# A minibinder against an ArgP/LysG family regulator

Target, an ArgP/LysG family DNA-binding transcriptional regulator from Burkholderiaceae: MLNMIELETFAAVVEYRSFTQAAAALNVSSAAVTRRIKRLEQSIGALLLIREPNVMPTKAGEQVFHHFMTVRLQEDDLFRRVTPGRAATTALALAVNADSLATWFEPVTRELAQHHVALEIVVDDQDHTLEALARGDVKGFLSTQRKPVVECFMAEPVGQMRYQCVATPVFAREHFAGGLTLPSVLEAAAILFDRKDALHDLFFELHFGVTVARYPRHYFPSPAALLNAILDDLGYGLVPAMQAEPLIGSSRLIALAPQHDLMIDLYWHHWEQEPEPLATISALVIDAARRCLVQPVPKEKASS

Starting minibinder, 77 residues: GRSVEDYKRILRELAERDERASDMSEIVIQSILDFMAYYQGRSDEEILAELKDAISEESYRRLRIYVTAALEAVKRQ

A model of the two together, with the target as the first chain:
């Protein structure tokens, strides 16, 4: 049986990325922290930390850290069942991309209010999210990445977000009277989320068969602000079909390329073994995604 | 004077003859045609320079050969 004080000490070093800060948090000396880590490493038979240039876990350390996080959640769940009047609210952070949060993810958050979870939604920056996941700050996340980068995780496909390239009728008449053509997109302003937004380049590859090197751009890092910029005739852009279709139906927007909807695969990344409430959260995410996202047709049925 | 249909036929014939041109799809052909029609009246060098500026270096290398061949084929007729 692994020593819980040593495990807690190791987890604190991972969370703070600092022996000194972990020592302060635990009210012990830095020497005690070092001794506890060495004892844990001896018990397991593997190094758990890399100390230079920065403190971070090894692959074995990641597995031990996630094991301890699972034990911590299981103890919280046990106390909730045994002493329901004294149960603390479990604080959980999930990373969700902005478009999902604005559209199909809302039922998930509504249902979680019934499960004694204090929820923090982090709008993802993929590099930052992976580091936060490794530290245990984020317990699950949506990503376009098919493969998990952290051992004790799996990535479940949840379907495809469908995007439509849209503009107002006025903008389209002014800039796309001859259609959405390669020369036209060199002059008409595109509305993007941010500088890391790949959707326009993916759409241009889908629609034109090339990578467009230079085109005018505005950046609006909010789904609502981006959509409003398009509605205000600042440009054209890619909008989730769930948001675009009512506006197309009311003639406030038109689809510029109705034959080329962009399909973006989404994956729910979660722990391979999920104590409550994580198992309930994953079930809610998958269920909401199956209702709202496009489910790809199996290859045998999609073949000519 | 050559028509858009002449360019389209030439580009399709080039794609059929070169097994390494398997990525010359109808989408790419249409994109090339739109580009060439927009810059109609400019020299071959000017059209290629505009294409080089508009698309990535990788896309330009892939397409440059076909655009050059189409421009040359139209002149021979």
């Amino acid at each position: 049986m692994l020593n819980m004080i040593e495990l807690e000490t190791f987890a604190a070093v991972v969370e703070y990325r600092s022996f000194t800060q972990a020592a302060a948090a635990l009210n012990v000396s830095s020497a005690a922290v070092t001794r506890r880590i060495k004892r844990l490493e001896q018990s397991i038979g593997a190094l758990l930390l890399i100390r230079e240039p920065n403190v971070m876990p090894t692959k074995a350390g990641e597995q031990v850290f996630h094991h301890f996080m699972t034990v911590r959640l299981q103890e919280d769940d046990l106390f909730r069942r045994v002493t329901p009047g004294r149960a603390a609210t479990t604080a959980l952070a999930l990373a969700v991309n902005a478009d999902s949060l604005a559209t199909w993810f809302e039922p998930v958050t509504r249902e979680l209010a019934q499960h004694h979870v204090a929820l923090e939604i982090v709008v993802d920056d993929q590099d930052h999210t992976l580091e936060a996941l490794a530290r245990g700050d984020v317990k699950g996340f949506l990503s376009t990445q098919r493969k998990p980068v952290v051992e004790c995780f799996m990535a479940e496909p949840v379907g495809q977000m469908r995007y439509q390239c849209v503009a107002t009728p006025v903008f389209a008449r002014e800039h796309f009277a001859g259609g959405l053509t390669l020369p036209s997109v060199l002059e008409a302003a595109a509305i993007l989320f941010d500088r890391k937004d790949a959707l326009h380049d993916l759409f241009f590859e889908l629609h034109f068969g090339v990578t467009v090197a230079r085109y005018p751009r505005h950046y609006f890092p909010s789904p609502a602000a981006l959509l409003n910029a398009i509605l205000d005739d600042l440009g054209y852009g890619l909008v989730p079909a769930m948001q675009a279709e009512p506006l197309i139906g009311s003639s406030r927007l038109i689809a510029l390329a109705p034959q080329h909807d962009l399909m973006i695969d989404l994956y729910w990344h979660h722990w391979e073994q999920e104590p409550e409430p994580l198992a309930t959260i994953s079930a809610l995410v998958i269920d909401a995604a199956r209702r709202c996202l496009v489910q790809p047709v199996p290859k045998e049925k999609a073949s000519s | 004077g050559r028509s858009v249909e002449d360019y389209k036929r030439i580009l399709r014939e080039l794609a059929e003859r070169d097994e390494r041109a398997s990525d010359m799809s109808e989408i790419v052909i249409q994109s090339i045609l739109d580009f060439m029609a927009y810059y109609q009246g400019r020299s071959d060098e000017e059209i290629l320079a505009e294409l080089k500026d508009a698309i990535s270096e990788e896309s330009y290398r892939r397409l440059r050969i076909y655009v050059t061949a189409a421009l040359e084929a139209v002149k021979r007729q």

The target site combines a largely hydrophobic helical patch (L182, P183, L186, F208) with a loop, G209 to R214, whose backbone offers hydrogen bonds. Binder helix 2 lies against the patch, while helices 3 and 4 and their connecting loop meet the target loop. Residues numbered 181 and above always belong to the target, and the others named here belong to the binder.

All structures and binding outcomes here come from computation, not measurement. Each design is made from and compared with the baseline, the best design so far.

## Helix 3 and the following loop

The first design carries D53→Q and A54→V. D53 only grazes target A213 and R214, while A54 rests on L186 and shares a backbone hydrogen bond with A213. In this binder, the pair is predicted to reduce binding. Q53 hydrogen-bonds to R214, and V54 keeps alanine's contacts and adds L182. These gains do not explain the result, and the starting design remains the baseline.

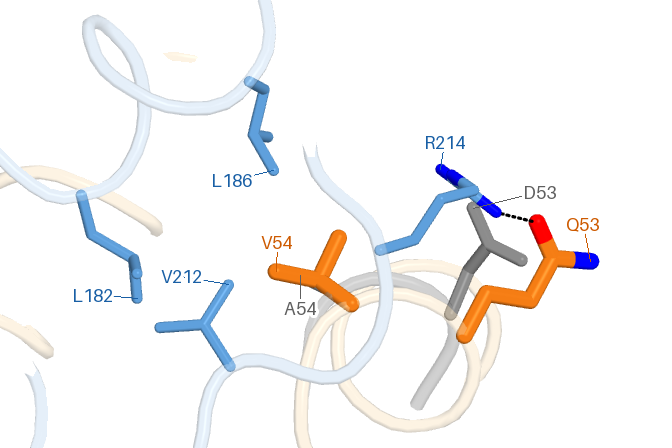
D53→Q and A54→V near target L182, L186, V212 and R214, with old side chains gray, new ones orange and target residues blue. These views use one predicted model apiece and draw its polar contacts as dashes; the description keeps to bonds found in a majority of the models.

A54→I changes only the alanine that meets target L186 and A213. The modelled interface after this mutation is plausibly less stable. I54 keeps both contacts, but binder F35 loses its packing on L182. A bulky, β-branched side chain here may disturb the fit of neighbouring helix 2.

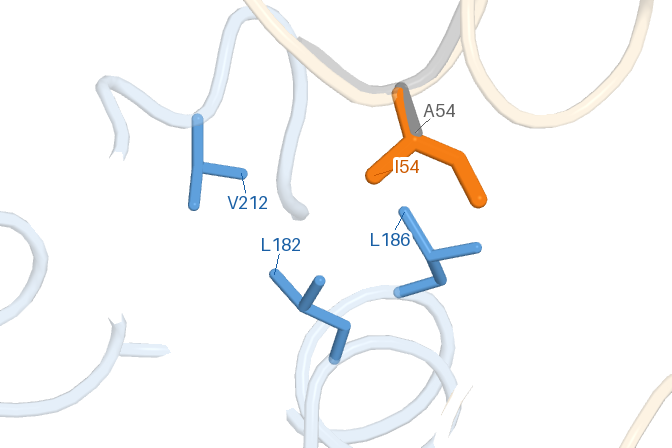
A54→I beside target L182, L186 and V212.

I55→R replaces a loop residue that lies against target V210. When it is introduced, the predicted complex is far weaker. No reliable pose emerges, so the arginine's contacts are unknown. A long, charged side chain probably suits this hydrophobic spot poorly.

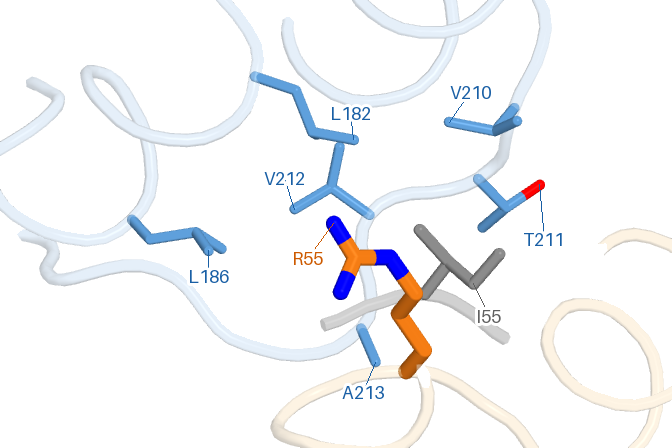
I55→R laid onto the baseline's pose, with target L182, L186 and V210 to A213.

## Helix 2 and the hydrophobic patch

The next design combines S3→T and S31→T. S3 has no lasting target contact, while S31 sits against F208 and hydrogen-bonds to its backbone. The pair yields a binder expected to grip the target more firmly, and it becomes the baseline. T31 retains serine's interactions and also reaches L182, whereas T3 stays off the interface. Threonine's extra methyl group, added without sacrificing the hydroxyl, is a plausible explanation at position 31, though this design does not separate the mutations.

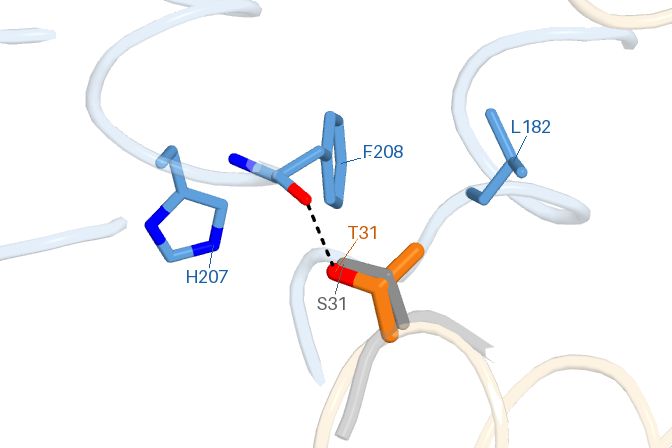
S31→T with target L182, H207 and F208.

T31→F replaces the threonine that now touches target L182 and F208. Our model suggests that this hinders recognition of the target. F31 reaches V210 as well, but cannot hydrogen-bond to the F208 backbone. Elsewhere, binder D34 loses T181, F35 loses P183 and I55 loses L182. The ring seems to gain its packing at the expense of the hydrogen bond and the surrounding fit.

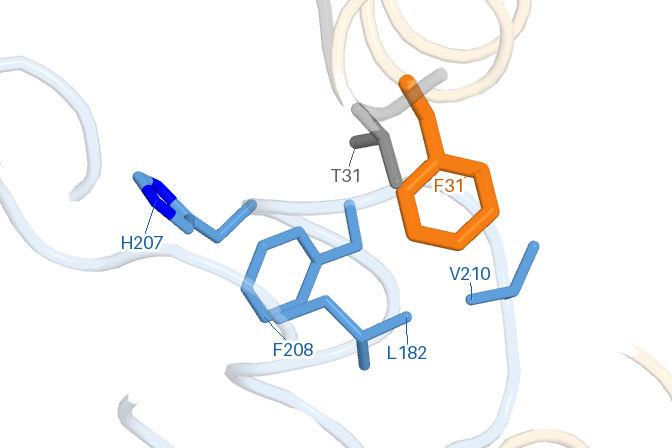
T31→F among target L182, H207, F208 and V210.

T31→Y and A54→Y together alter the threonine on target L182 and F208 and the alanine on L186 and A213. In this binder, they are predicted to reduce binding sharply. The variant cannot be placed on the target with confidence. Crowding by the large rings is a reasonable guess, but neither can be blamed individually.

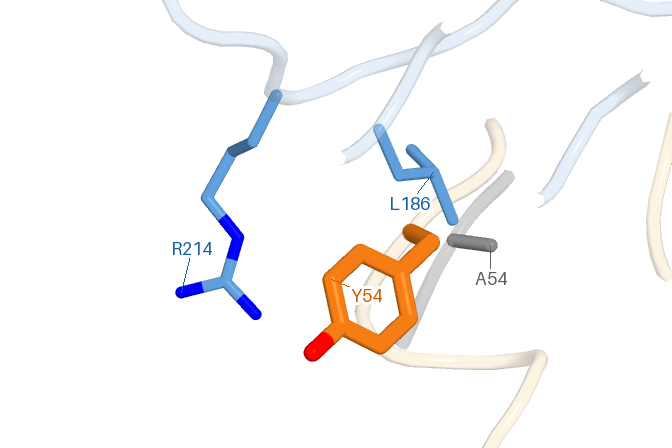
A54→Y with target L186 and R214.

## Helix 3 and the N-terminus

L51→V and D53→E both fall in helix 3. L51 just brushes target L182, and in the current baseline D53 forms a salt bridge with R214. The computed interface after these mutations is plausibly much less stable. V51 has no persistent target contact, E53 only skims A213 and R214, and binder I55 comes away from L182. Both the lost salt bridge and looser hydrophobic packing may contribute. Keeping a charge does not guarantee keeping its pairing.

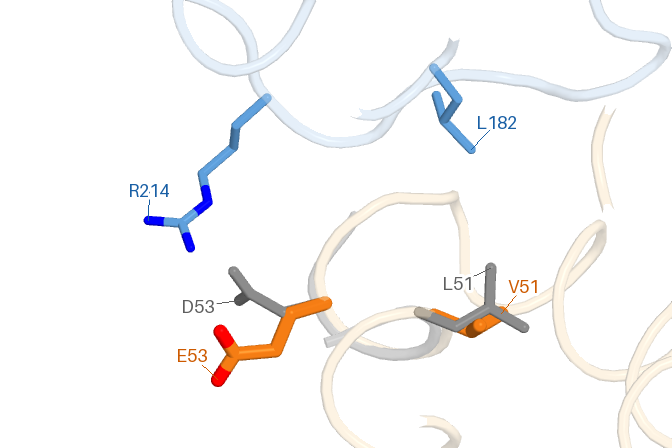
L51→V and D53→E near target L182 and R214.

R2→F and T3→S change N-terminal residues that make no stable contact with the target. When they are introduced, the predicted complex is about as tight as before, and the baseline stands. Neither new residue engages the target. Since serine returns to position 3 at no apparent cost, the earlier gain more likely comes from S31→T.

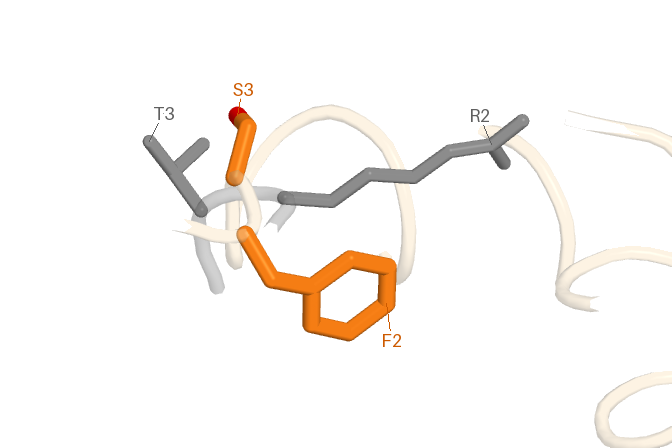
R2→F and T3→S, with no target residue near enough to draw.

## Contacts around target T181 to L186

F35→L is paired with D53→E. F35 covers target L182 and P183, and D53 pairs with R214. The mutations yield a binder predicted to grip the target less firmly than the baseline. L35 still touches both residues and binder Y38 gains a hydrogen bond to E187, but E53 again fails to form the salt bridge. That loss, the smaller surface of leucine, or both could be responsible.

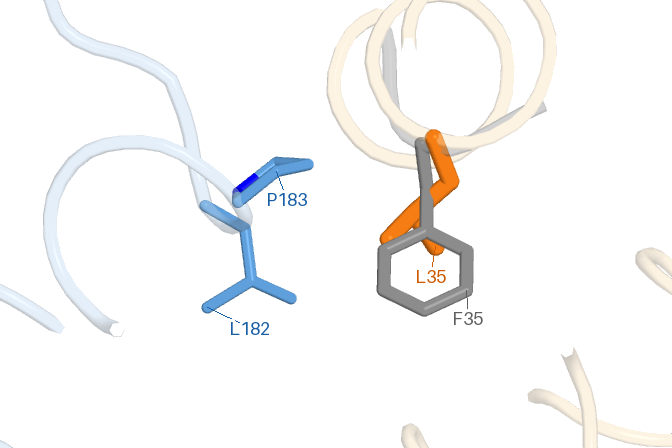
F35→L against target L182 and P183.

A54→Y and L63→F enlarge the alanine on target L186 and A213 and the helix 4 leucine on V210. Our model suggests that the pair strongly hinders recognition. Y54 adds packing and a backbone hydrogen bond with R214, F63 stays on V210, and binder Y38 bonds to E187. However, binder V28 loses G209 and I55 loses L182. The added bulk may shift the binder out of its close fit.

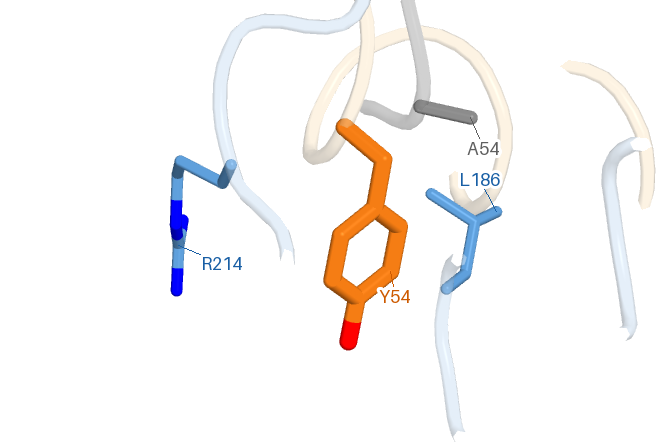
A54→Y beside target L186 and R214.

D34→K reverses the charge of a helix 2 residue that rests on target T181. In this binder, the mutation is expected to reduce binding. K34 makes no consistent target contact, which suggests that the short aspartate fits against T181 better than a long, flexible lysine.

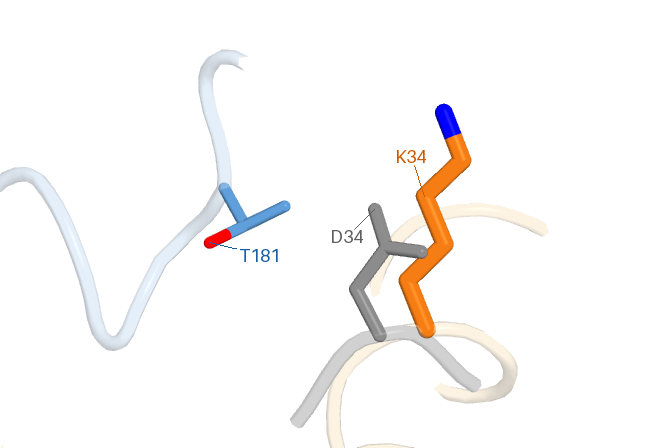
D34→K near target T181.

F35→L now appears alone, removing the ring that covers target L182 and P183. The modelled interface is plausibly less stable afterwards. L35 touches only L182 and binder V28 loses G209, although Y38 gains its bond to E187. Both designs containing L35 fall behind, whether or not it reaches P183, so the broad aromatic face probably covers this patch better.

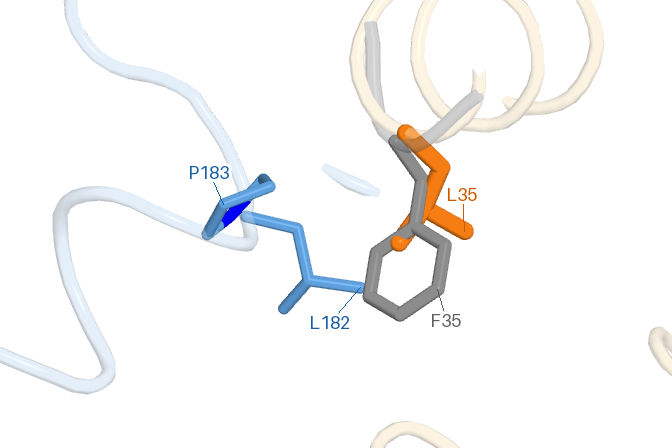
F35→L with target L182 and P183.

A54→I is combined with S56→D. A54 meets target L186 and A213, while S56 lies against T211 and pairs with it backbone to backbone. With both introduced, the predicted complex is weaker. The original contacts at both positions persist, I54 adds L182 and binder Y39 reaches P183. As with A54→I alone, F35 loses L182, so isoleucine may again be crowding it. The effect of D56 remains unresolved.

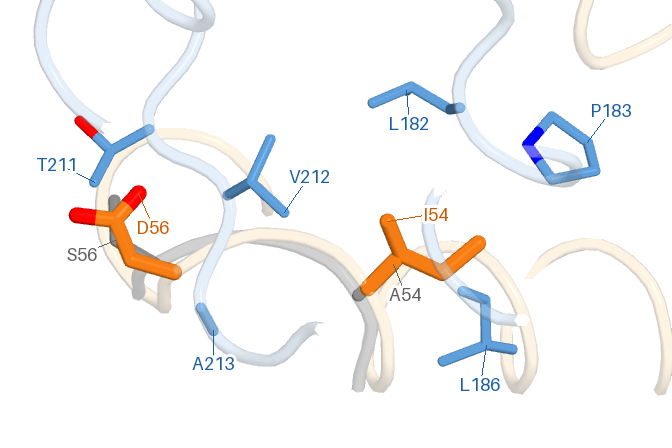
A54→I and S56→D with target L182, P183, L186 and T211 to A213.

## Helix 2 and the approach to helix 4

L33→A shortens a helix 2 residue that has no regular contact with the target. It yields a binder predicted to grip the target more firmly, and this design becomes the baseline. A33 does not engage the target either, and binder V28 loses its contact with G209. The contacts do not account for the gain.

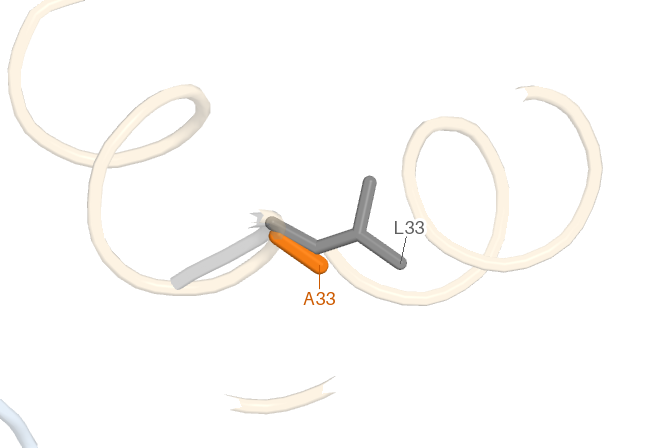
L33→A, with no target residue close enough to show.

I55→V and S59→N alter the binder loop and helix 4. I55 touches target L182 and V210, while S59 touches V210 and hydrogen-bonds to the T211 backbone. Our model suggests that the pair leaves recognition about the same, so it is not carried forward. V55 keeps only V210, and N59 preserves serine's interactions. Binder V28 regains G209, but R62 loses its hydrogen bond to G209 and L63 leaves V210. Retaining a hydrophobic residue at 55 and a hydrogen-bonding one at 59 may be enough.

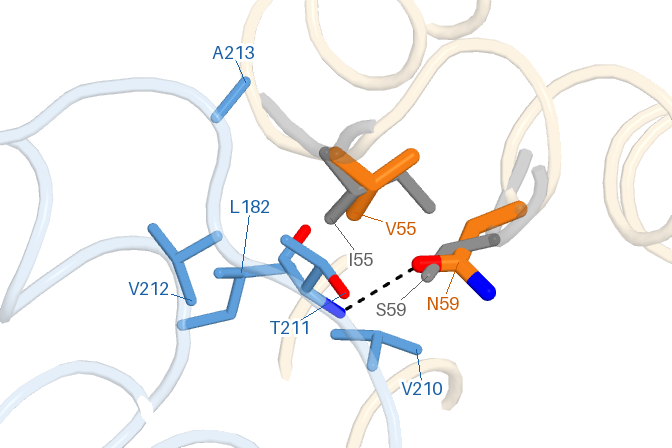
I55→V and S59→N with target L182 and V210 to A213.

## The whole interface

The best design carries S3→T, S31→T and L33→A. Its predicted binding is far better than that of the start, and its interface is modelled with confidence.

Final sequence: GRTVEDYKRILRELAERDERASDMSEIVIQTIADFMAYYQGRSDEEILAELKDAISEESYRRLRIYVTAALEAVKRQ

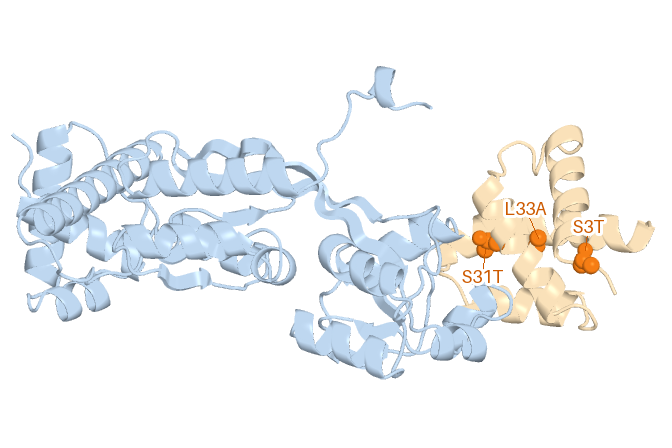
The final complex, with the target pale blue, the binder pale orange and the side chains changed by S3→T, S31→T and L33→A as orange spheres.

On the target's helical patch, the predictions favor a small hydroxyl-bearing residue at binder position 31, with threonine both touching L182 and bonding to the F208 backbone. They prefer phenylalanine to leucine at 35, over L182 and P183, and aspartate to lysine at 34, beside T181. Binder I27, Y38 and Y39 complete this face but are not varied. Off the interface, alanine is preferred to leucine at 33.

Along the target loop, the predictions favor keeping D53 opposite R214, a small alanine at 54 and a hydrophobic residue at 55. Binder positions 54 and 56 pair with the target through their backbones, while S59 and R62 supply further hydrogen bonds and L63 rests on V210. The changes to avoid are added bulk at 31 or 54 and arginine at 55. On this surface, extra contacts from a larger side chain often accompany weaker predicted binding.